Student: How does an antibody grip a site where charged side chains sit beside a greasy stretch of valine, leucine and proline? That is the problem this DUF2815 family protein poses.

The target sequence: MARSADIKAPLARLAFTDSLFKPQERDNGKKQWGCSLLWPKGTDLSALEKAAVDAAVEEWGDKAAQMIKDKLIHSPFLDGDGPQGKNKETGKEHMGFPGHRFIRVISGEEYRPKLVNRQVLPITDKADCASGMLAYAVVNAFTWENKEKGKGISFGVSMIQVAKDDGVRLGGSGGGGNPEQFFEKIEDAGDAPDTTKSGAGAAGLFE

The starting Fv: VH: QITLKESGPTLVKPTQTLTLTCTVSGFSLTKYQVHWIRQPPGKALEWLGVIFGGGETYYNAAFMSRLTITKDNSKNQVVLTMNNMDPVDTATYYCARVAPGGDRLDYWGQGTLVTVSS VL: DIQMTQSPSSLSASVGDRVTITCKASQDLLEFVAWYQQKPGKAPKLLIYDASKLQTGVPDRFSGSGYGTDFTFTISSLQPEDIATYFCQQDQVFPRTFGQGTKLEIK

This is the structural model for those sequences.
Amino acid sequence: MARSADIKAPLARLAFTDSLFKPQERDNGKKQWGCSLLWPKGTDLSALEKAAVDAAVEEWGDKAAQMIKDKLIHSPFLDGDGPQGKNKETGKEHMGFPGHRFIRVISGEEYRPKLVNRQVLPITDKADCASGMLAYAVVNAFTWENKEKGKGISFGVSMIQVAKDDGVRLGGSGGGGNPEQFFEKIEDAGDAPDTTKSGAGAAGLFE
Amino acid sequence: QITLKESGPTLVKPTQTLTLTCTVSGFSLTKYQVHWIRQPPGKALEWLGVIFGGGETYYNAAFMSRLTITKDNSKNQVVLTMNNMDPVDTATYYCARVAPGGDRLDYWGQGTLVTVSS
Amino acid sequence: DIQMTQSPSSLSASVGDRVTITCKASQDLLEFVAWYQQKPGKAPKLLIYDASKLQTGVPDRFSGSGYGTDFTFTISSLQPEDIATYFCQQDQVFPRTFGQGTKLEIK
């Protein structure tokens, strides 16, 4: 498993924030923390794309960029208009996901993400870090390989700063919208449809 | 073997600019954070700032107006620059690392004492 | 900034004694406190992170506990090589802040 440097993601809208306060159990009995970070389509995500490519190159070498282009590596970038933006059991769109690109950010049970407010003071109450709030996150890309699912890239999260509460709230059933299915699909997500223009050599590889 | 080593002048006159170099070995500056911390003689440690693997910095607000942290990944060097030194800035200066996704200052340099006096 | 207040400021104990040092934070830190040992003329060495987790290579006579604002560091059986100053540190927010230290001496 290779891992990129930490980066500060662009200002994102939070979703499924209950998993920032109670780690969710996975198939193997292990638990993890997490949430989703959403951006309107067209947002410059080149720093995140570069982090993903950096991790892939470290893991799979010079062929990594071509492997990504050939869809041999599962993309962490998800389409809010696609299947990953919908509740698996009901088929309904997750509130706030249409028209957005998103990533799922996770951390193992041992590494609880740090949550802070605008004054850089700790957040311990769910009400102060709710789905729909705007936040900055410190993230890194990492590689994984799974016998059944193949090769992929995901994002880890270490810190979230809630920067703004403009009154938007995303469905109060975020953590309750079939959390087990949600987290399994984050790691399996295919390429997000993306017309992102960008700087460095990561641009367009995840389209 | 993970190492960090601070180097630079040990004596600085008031109003001068301090420049310290942290030279690292055994890990990549392109991935790891490097923090600067100082300890005035007989006093508590004071956190100065951090540079992340991607080059982003954060500074302690108390020093932000005169503090700059830069790095050269290819030379394995992180540079602390502090303007307008004062005798109260006399301290042992340390660099220390944090792994990506982590928060622990797990390896420290030996420190270098910087004295600010006429 | 989050203030970290250590107690006591100094402590004298005999080899084999149980030693306890406390740290109080001005804000709720959850588990995000680390403990360091600093021997004279040396850099700090990390012993405990996330209130209670032992750093790799640290003897298990060192332990930590606490949650929220009140944290405790313990040496279960003091050894001669444990002469040092011990600090708590919060790593929940920037700037990182440290306790003033507890100087431990052998009686």

Tutor: It has to give the charges polar partners while covering the nonpolar surface. All structures and effects here are model predictions, untested by experiment. Numbering runs sequentially along each chain; residues marked heavy or light are the antibody's, and the rest are the target's.

At the start, heavy D103 and light D91 form salt bridges with K114, and light E31 pairs with R112. Heavy Q33 and the heavy G101 backbone hydrogen-bond to D6, while CDR-L3 covers V120, L121 and P122.

Student: Does light Q92V do anything to binding at all?

Tutor: Yes, it is predicted to weaken it. This CDR-L3 glutamine rests against P122. Valine keeps that contact and adds one with K114, so the contacts don't explain the loss. The parent sequence, meaning the best design so far, stays unchanged.

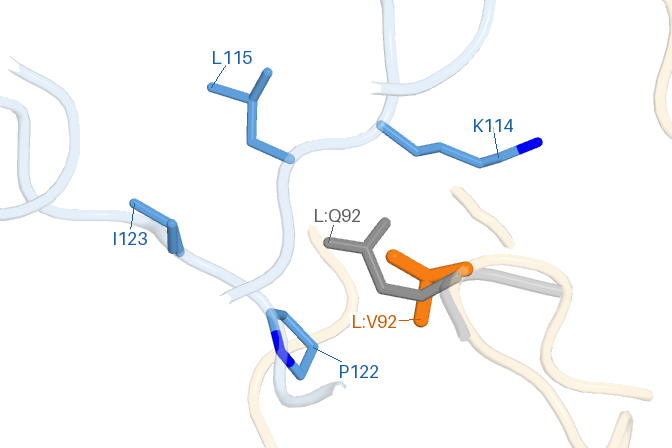
Light Q92V beside target K114 and P122, with the old side chain gray, the new one orange and target residues blue. The close-ups each come from a single predicted structure, whose polar contacts are dashed; some don't hold up in repeat predictions, and the text doesn't count them.

Student: Does heavy Q33N + light D28N + light D50N make a better or a worse binder?

Tutor: A better one, by prediction, and it becomes the parent sequence. Heavy N33 keeps the hydrogen bond to D6, light N28 still meets T124, and light N50 grazes E110 as the aspartate does. Heavy P100 gains contact with R3, while light K53 loses its bond to the E110 backbone. Removing an acid near E110 may help, but no substitution can take sole credit.

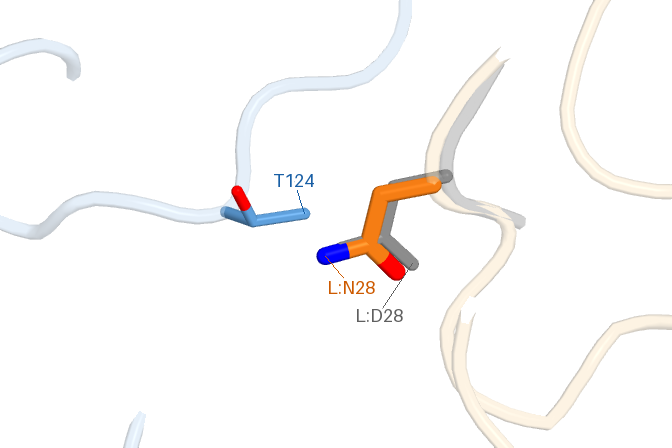
Light D28N beside target T124.

Student: Is heavy Y58F + heavy D103T + light N28D something I'd regret ordering?

Tutor: Not really; predicted binding is about the same. In CDR-H3, heavy T103 trades the K114 salt bridge for a hydrogen bond. Heavy F58 just reaches M159, where tyrosine has no lasting contact, and light D28 stays against T124. This mutant isn't carried forward.

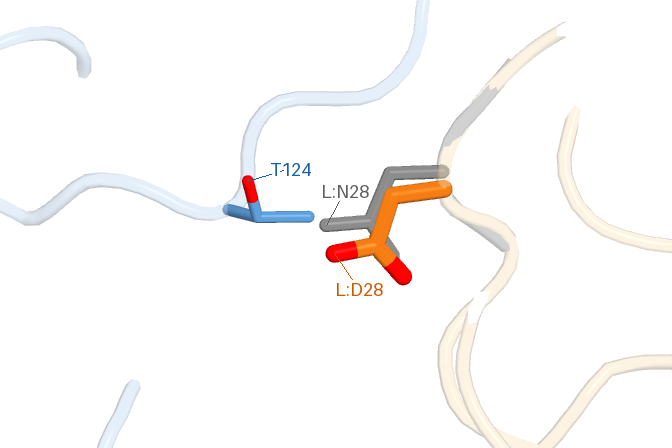
Light N28D beside target T124.

Student: Characterise the effect of light V93S on binding.

Tutor: Favourable: modelled binding improves, and the serine joins the parent sequence. Valine lies across V116, V120, L121 and P122. Serine keeps to V120 but hydrogen-bonds to its backbone, and neighbouring light Q92 gains a bond to the L115 backbone. Even on this greasy stretch, satisfying the backbone seems worth more than broad nonpolar cover.

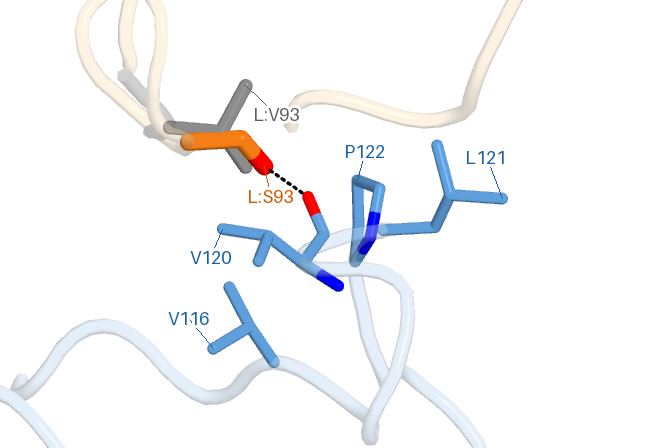
Light V93S with target V116, V120, L121 and P122.

Student: Is heavy A99P + light Q92F a neutral change?

Tutor: No, it's predicted to be highly detrimental. Light F92 reaches V116 as well as P122, and a backbone bond to K114 replaces the bond to L115. Heavy P99 loses alanine's faint contact with D6. The antibody shifts, and heavy N33 lets go of D6. Either a constrained CDR-H3 or the bulky ring could be responsible.

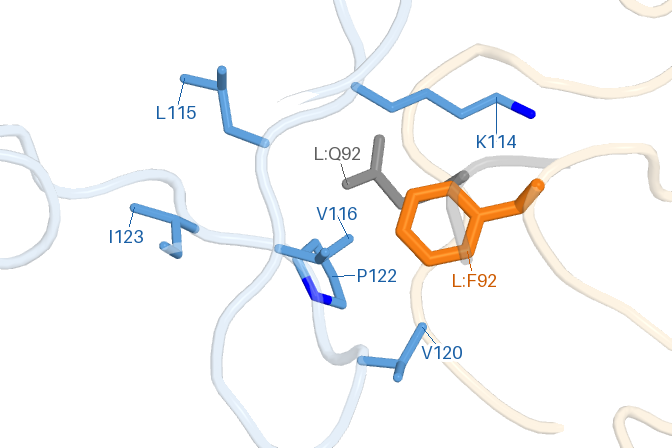
Light Q92F with target K114, L115, V116 and P122.

Student: Does heavy D103T + light Q92I improve or worsen binding?

Tutor: It improves it in the model, and both enter the parent sequence. Heavy T103 replaces the K114 salt bridge with a hydrogen bond and close packing. Light I92 gives up the L115 bond but lies against K114 as well as P122. Plausibly, with light D91 already answering the lysine's charge, enclosing its hydrocarbon stem is useful, though neither substitution is tested alone.

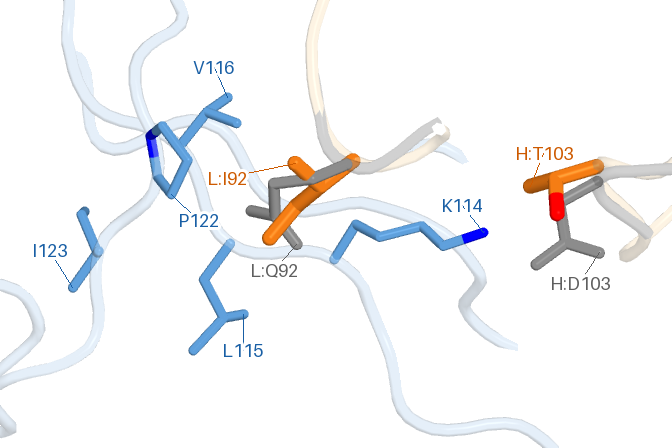
Light Q92I + heavy D103T around target K114, L115 and P122.

Student: Does heavy G102P do anything to binding?

Tutor: Yes, it is expected to weaken it, so glycine stays. The glycine has no stable contact, whereas proline meets Y111. But heavy G101 loses its backbone bond to D6, and heavy T103 no longer presses against K114. Proline probably bends CDR-H3 at its neighbours' expense.

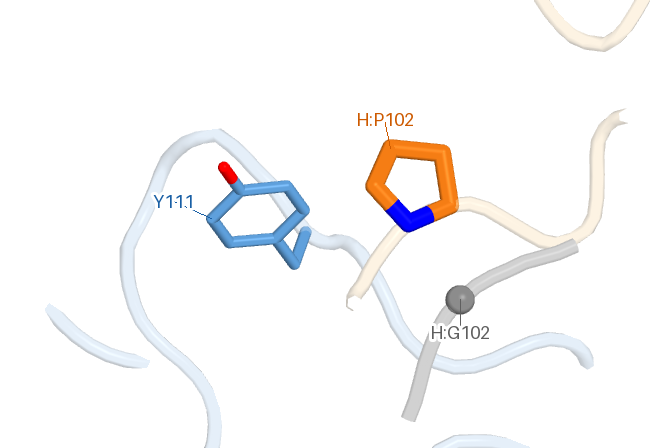
Heavy G102P beside target Y111.

Student: Is the binder better or worse with heavy F52L + heavy G54D + light L30F?

Tutor: Much worse, the prediction says. In CDR-H2, heavy L52 loses the ring's contact with D6, and heavy D54 leans on I7 where glycine only skims A5 and D6. Light F30 touches R112 and T124 just as leucine does. Light Q27 also leaves P122, and light F94 leaves M159. The blame can't be divided from this mutant.

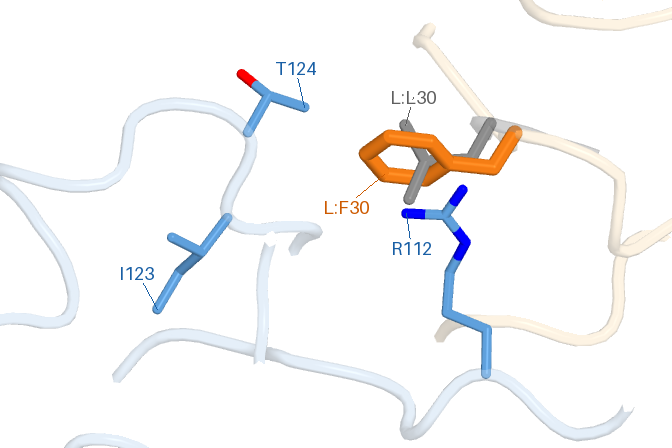
Light L30F with target R112, I123 and T124.

Student: Would I regret ordering just heavy G54D + light L30F?

Tutor: Probably; predicted binding gets far worse, with no reliable placement of the antibody from which to read contacts. So the pair does harm even with heavy F52 intact. An acid near D6, the loss of a flexible glycine or a ring crowding R112 could each contribute.

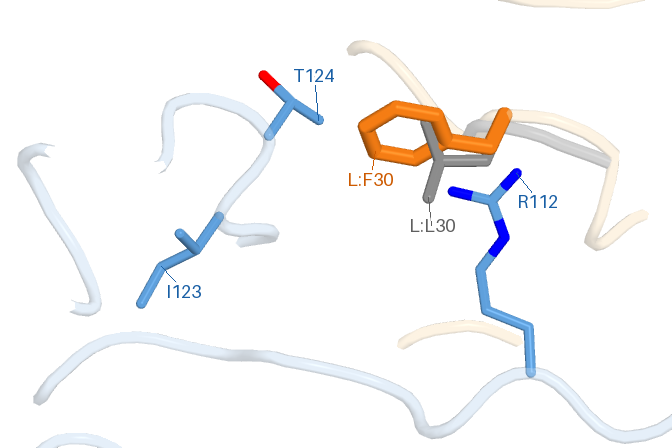
Light L30F, overlaid on the parent sequence's pose, with target R112, I123 and T124.

Student: How would you characterise heavy S28N + light F32Y?

Tutor: Very unfavourable: computed binding suffers badly. Heavy position 28 has no lasting contact either way. Light F32, in CDR-L1, lies against R112 and K114; tyrosine keeps both and bonds to the R112 backbone, but the antibody shifts. Accommodating the hydroxyl may cost more than the bond returns, though the heavy substitution can't be cleared.

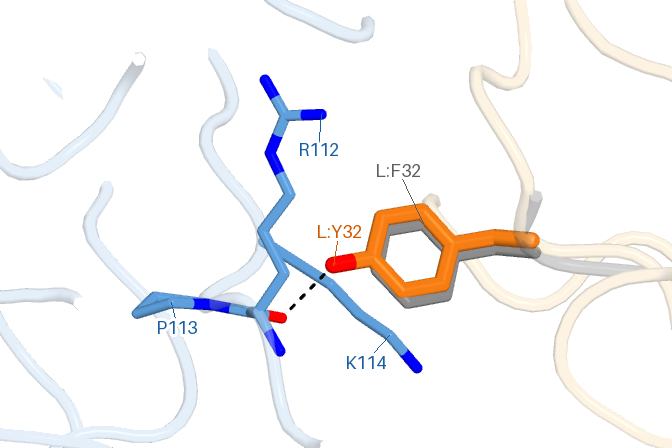
Light F32Y with target R112, P113 and K114.

Student: Is heavy N33Q + heavy P100T + light I92V neutral as far as binding goes?

Tutor: No, it's strongly detrimental in the model. Heavy Q33 still bonds to D6, and light V92 still meets K114 and P122. Heavy P100 brushes R3, S4, D6 and N140, whereas threonine brushes only R3, and light Q27 loses P122. These small differences don't readily explain so large a drop; proline may help hold CDR-H3 in shape.

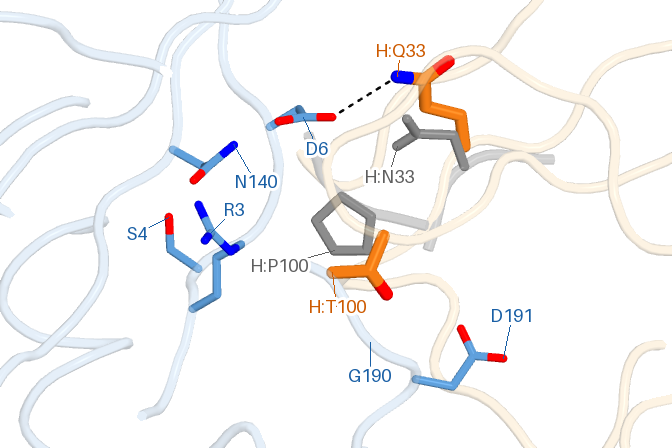
Heavy P100T + heavy N33Q with target R3, S4, D6 and N140.

Student: Can you tell me whether light D91W improves or worsens binding?

Tutor: It worsens predicted binding greatly, leaving no dependable complex. The aspartate holds K114 through both a salt bridge and a backbone hydrogen bond. Tryptophan removes the charge and adds bulk, which likely leaves the lysine unpaired and crowded.

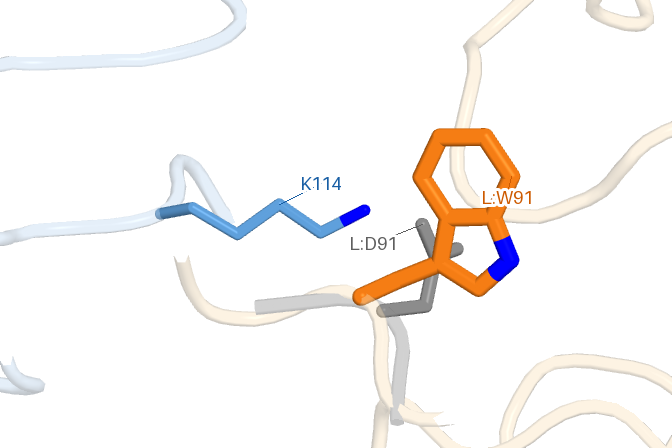
Light D91W, overlaid on the parent sequence's pose, with target K114.

Student: Does light E31Y affect binding at all?

Tutor: Yes, it is predicted to weaken it severely. The salt bridge to R112 disappears, and the antibody sits differently, with the tyrosine against target K50 and hydrogen-bonded to target D54. That suggests the glutamate helps fix where the antibody lands.

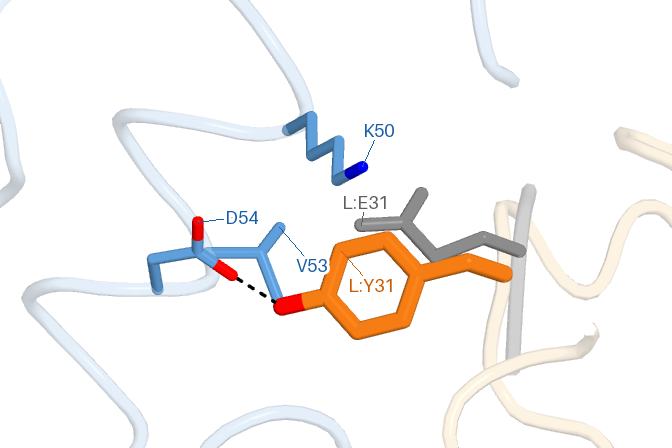
Light E31Y with target K50, V53 and D54, the old binder overlaid on the new pose.

Student: Does heavy T30D + light L30D + light F32E give a better or a worse binder?

Tutor: A far worse one, by prediction, with no trustworthy docking. In the parent sequence, heavy T30 skims A5, light L30 covers R112 and T124, and light F32 covers R112 and K114. Acids might look suited to those basic residues, but they probably can't replace nonpolar contact along their long side chains.

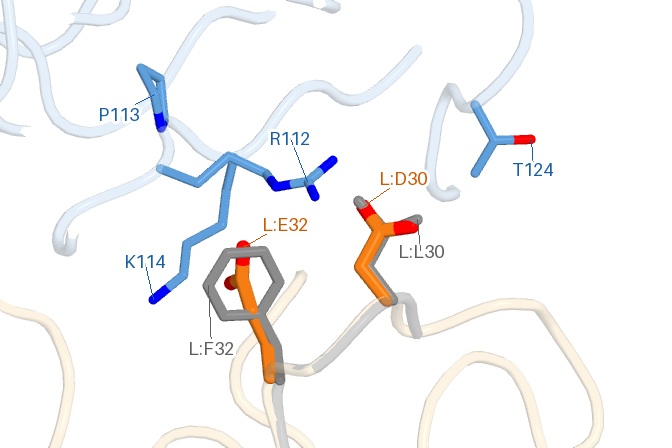
Light F32E + light L30D, overlaid on the parent sequence's pose, with target R112, K114 and T124.

Student: Is heavy Y58E + heavy P100H an order I'd regret?

Tutor: Probably; expected binding falls sharply, and the antibody's position becomes uncertain. Heavy Y58 has no persistent contact and heavy P100 only glancing ones, so lost contacts explain little. A change in loop shape is possible.

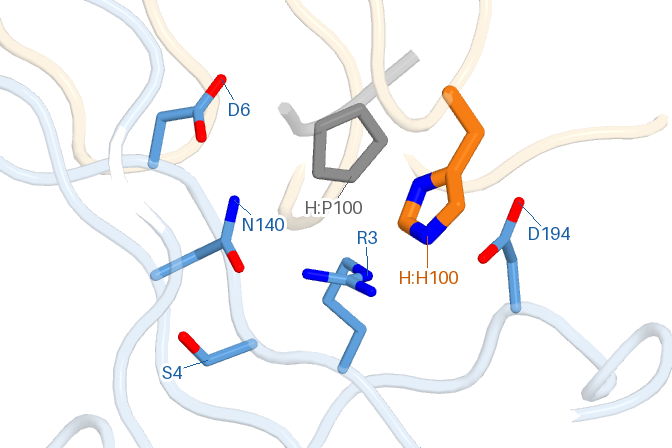
Heavy P100H, overlaid on the parent sequence's pose, with target R3, S4, D6 and N140.

Student: Characterise the effect of heavy S28G + heavy T103V + light L30G.

Tutor: Very unfavourable: modelled binding suffers heavily, and no convincing complex emerges. Valine resembles heavy T103 in shape but lacks the hydroxyl to bond with K114. Glycine removes the light L30 side chain from R112 and T124, while heavy S28 has no stable contact to lose. Either of the first two losses could matter.

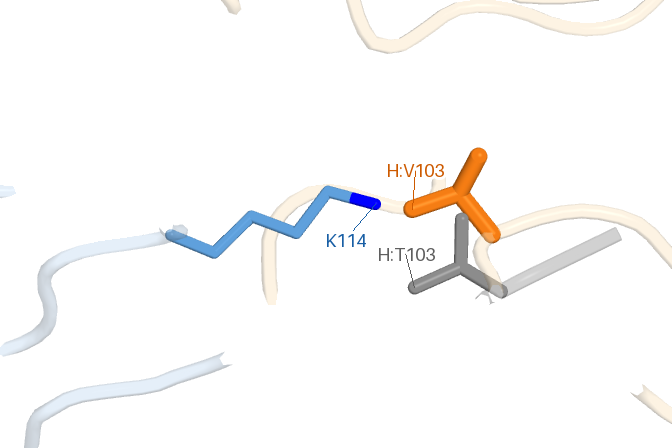
Heavy T103V, overlaid on the parent sequence's pose, with target K114.

Student: Is heavy F52Y + heavy G101I + light I92L a neutral change?

Tutor: No, it's predicted to be very detrimental. Heavy Y52 keeps D6 and adds V138, and light L92 keeps K114 and P122. Heavy I101 meets R3 and Y111 but loses glycine's backbone bond to D6. The antibody shifts, and heavy K31 loses its bond to the R3 backbone. Replacing the glycine is a plausible cause, though it isn't isolated.

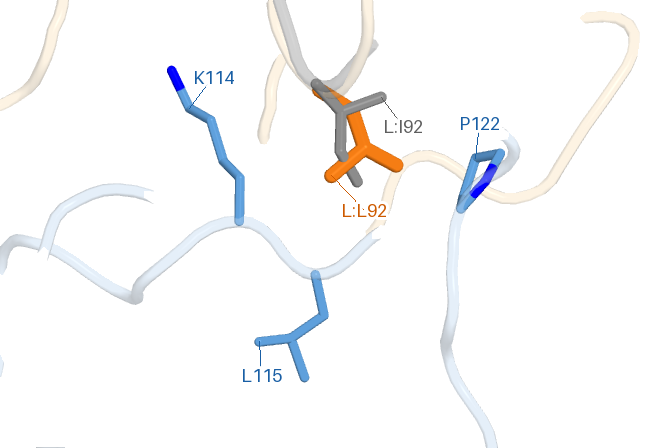
Light I92L with target K114, L115 and P122.

Student: Which design is best overall?

Tutor: The one carrying heavy Q33N + heavy D103T + light D28N + light D50N + light Q92I + light V93S. It is predicted to bind far better than the start, with a confidently modelled interface.

Its sequence: VH: QITLKESGPTLVKPTQTLTLTCTVSGFSLTKYNVHWIRQPPGKALEWLGVIFGGGETYYNAAFMSRLTITKDNSKNQVVLTMNNMDPVDTATYYCARVAPGGTRLDYWGQGTLVTVSS VL: DIQMTQSPSSLSASVGDRVTITCKASQNLLEFVAWYQQKPGKAPKLLIYNASKLQTGVPDRFSGSGYGTDFTFTISSLQPEDIATYFCQQDISFPRTFGQGTKLEIK

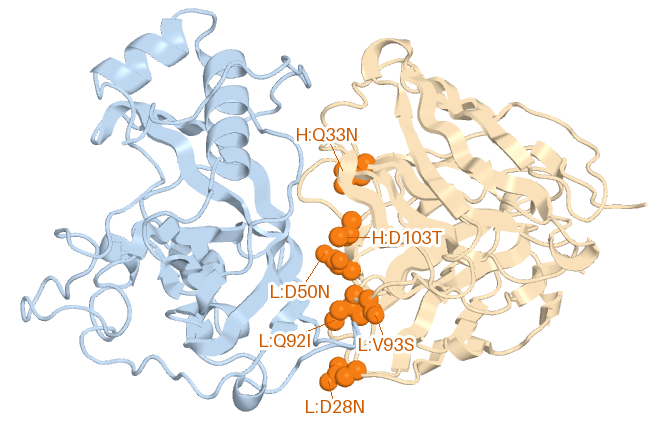
The whole final complex, with the target pale blue, the binder pale orange and side chains that differ from the start as orange spheres.

Student: So what does this target want from a binder?

Tutor: The predictions favour acids at light 91 and light 31, paired with K114 and R112. Around those pairs they favour nonpolar cover from light L30, F32 and I92, the last also meeting P122, and a small hydroxyl-bearing residue at heavy 103. Serine at light 93 suits the V120 backbone. On the other side, heavy N33, F52 and G101 hold D6, and heavy K31 pairs with E58.

They disfavour aromatic replacements for those two acids and proline at heavy 102. With less certainty, since the substitutions come in groups, they also argue against altering heavy P100 or G101, or changing the size or charge of light 30 and 32. An added contact seldom pays when it displaces the ones already there.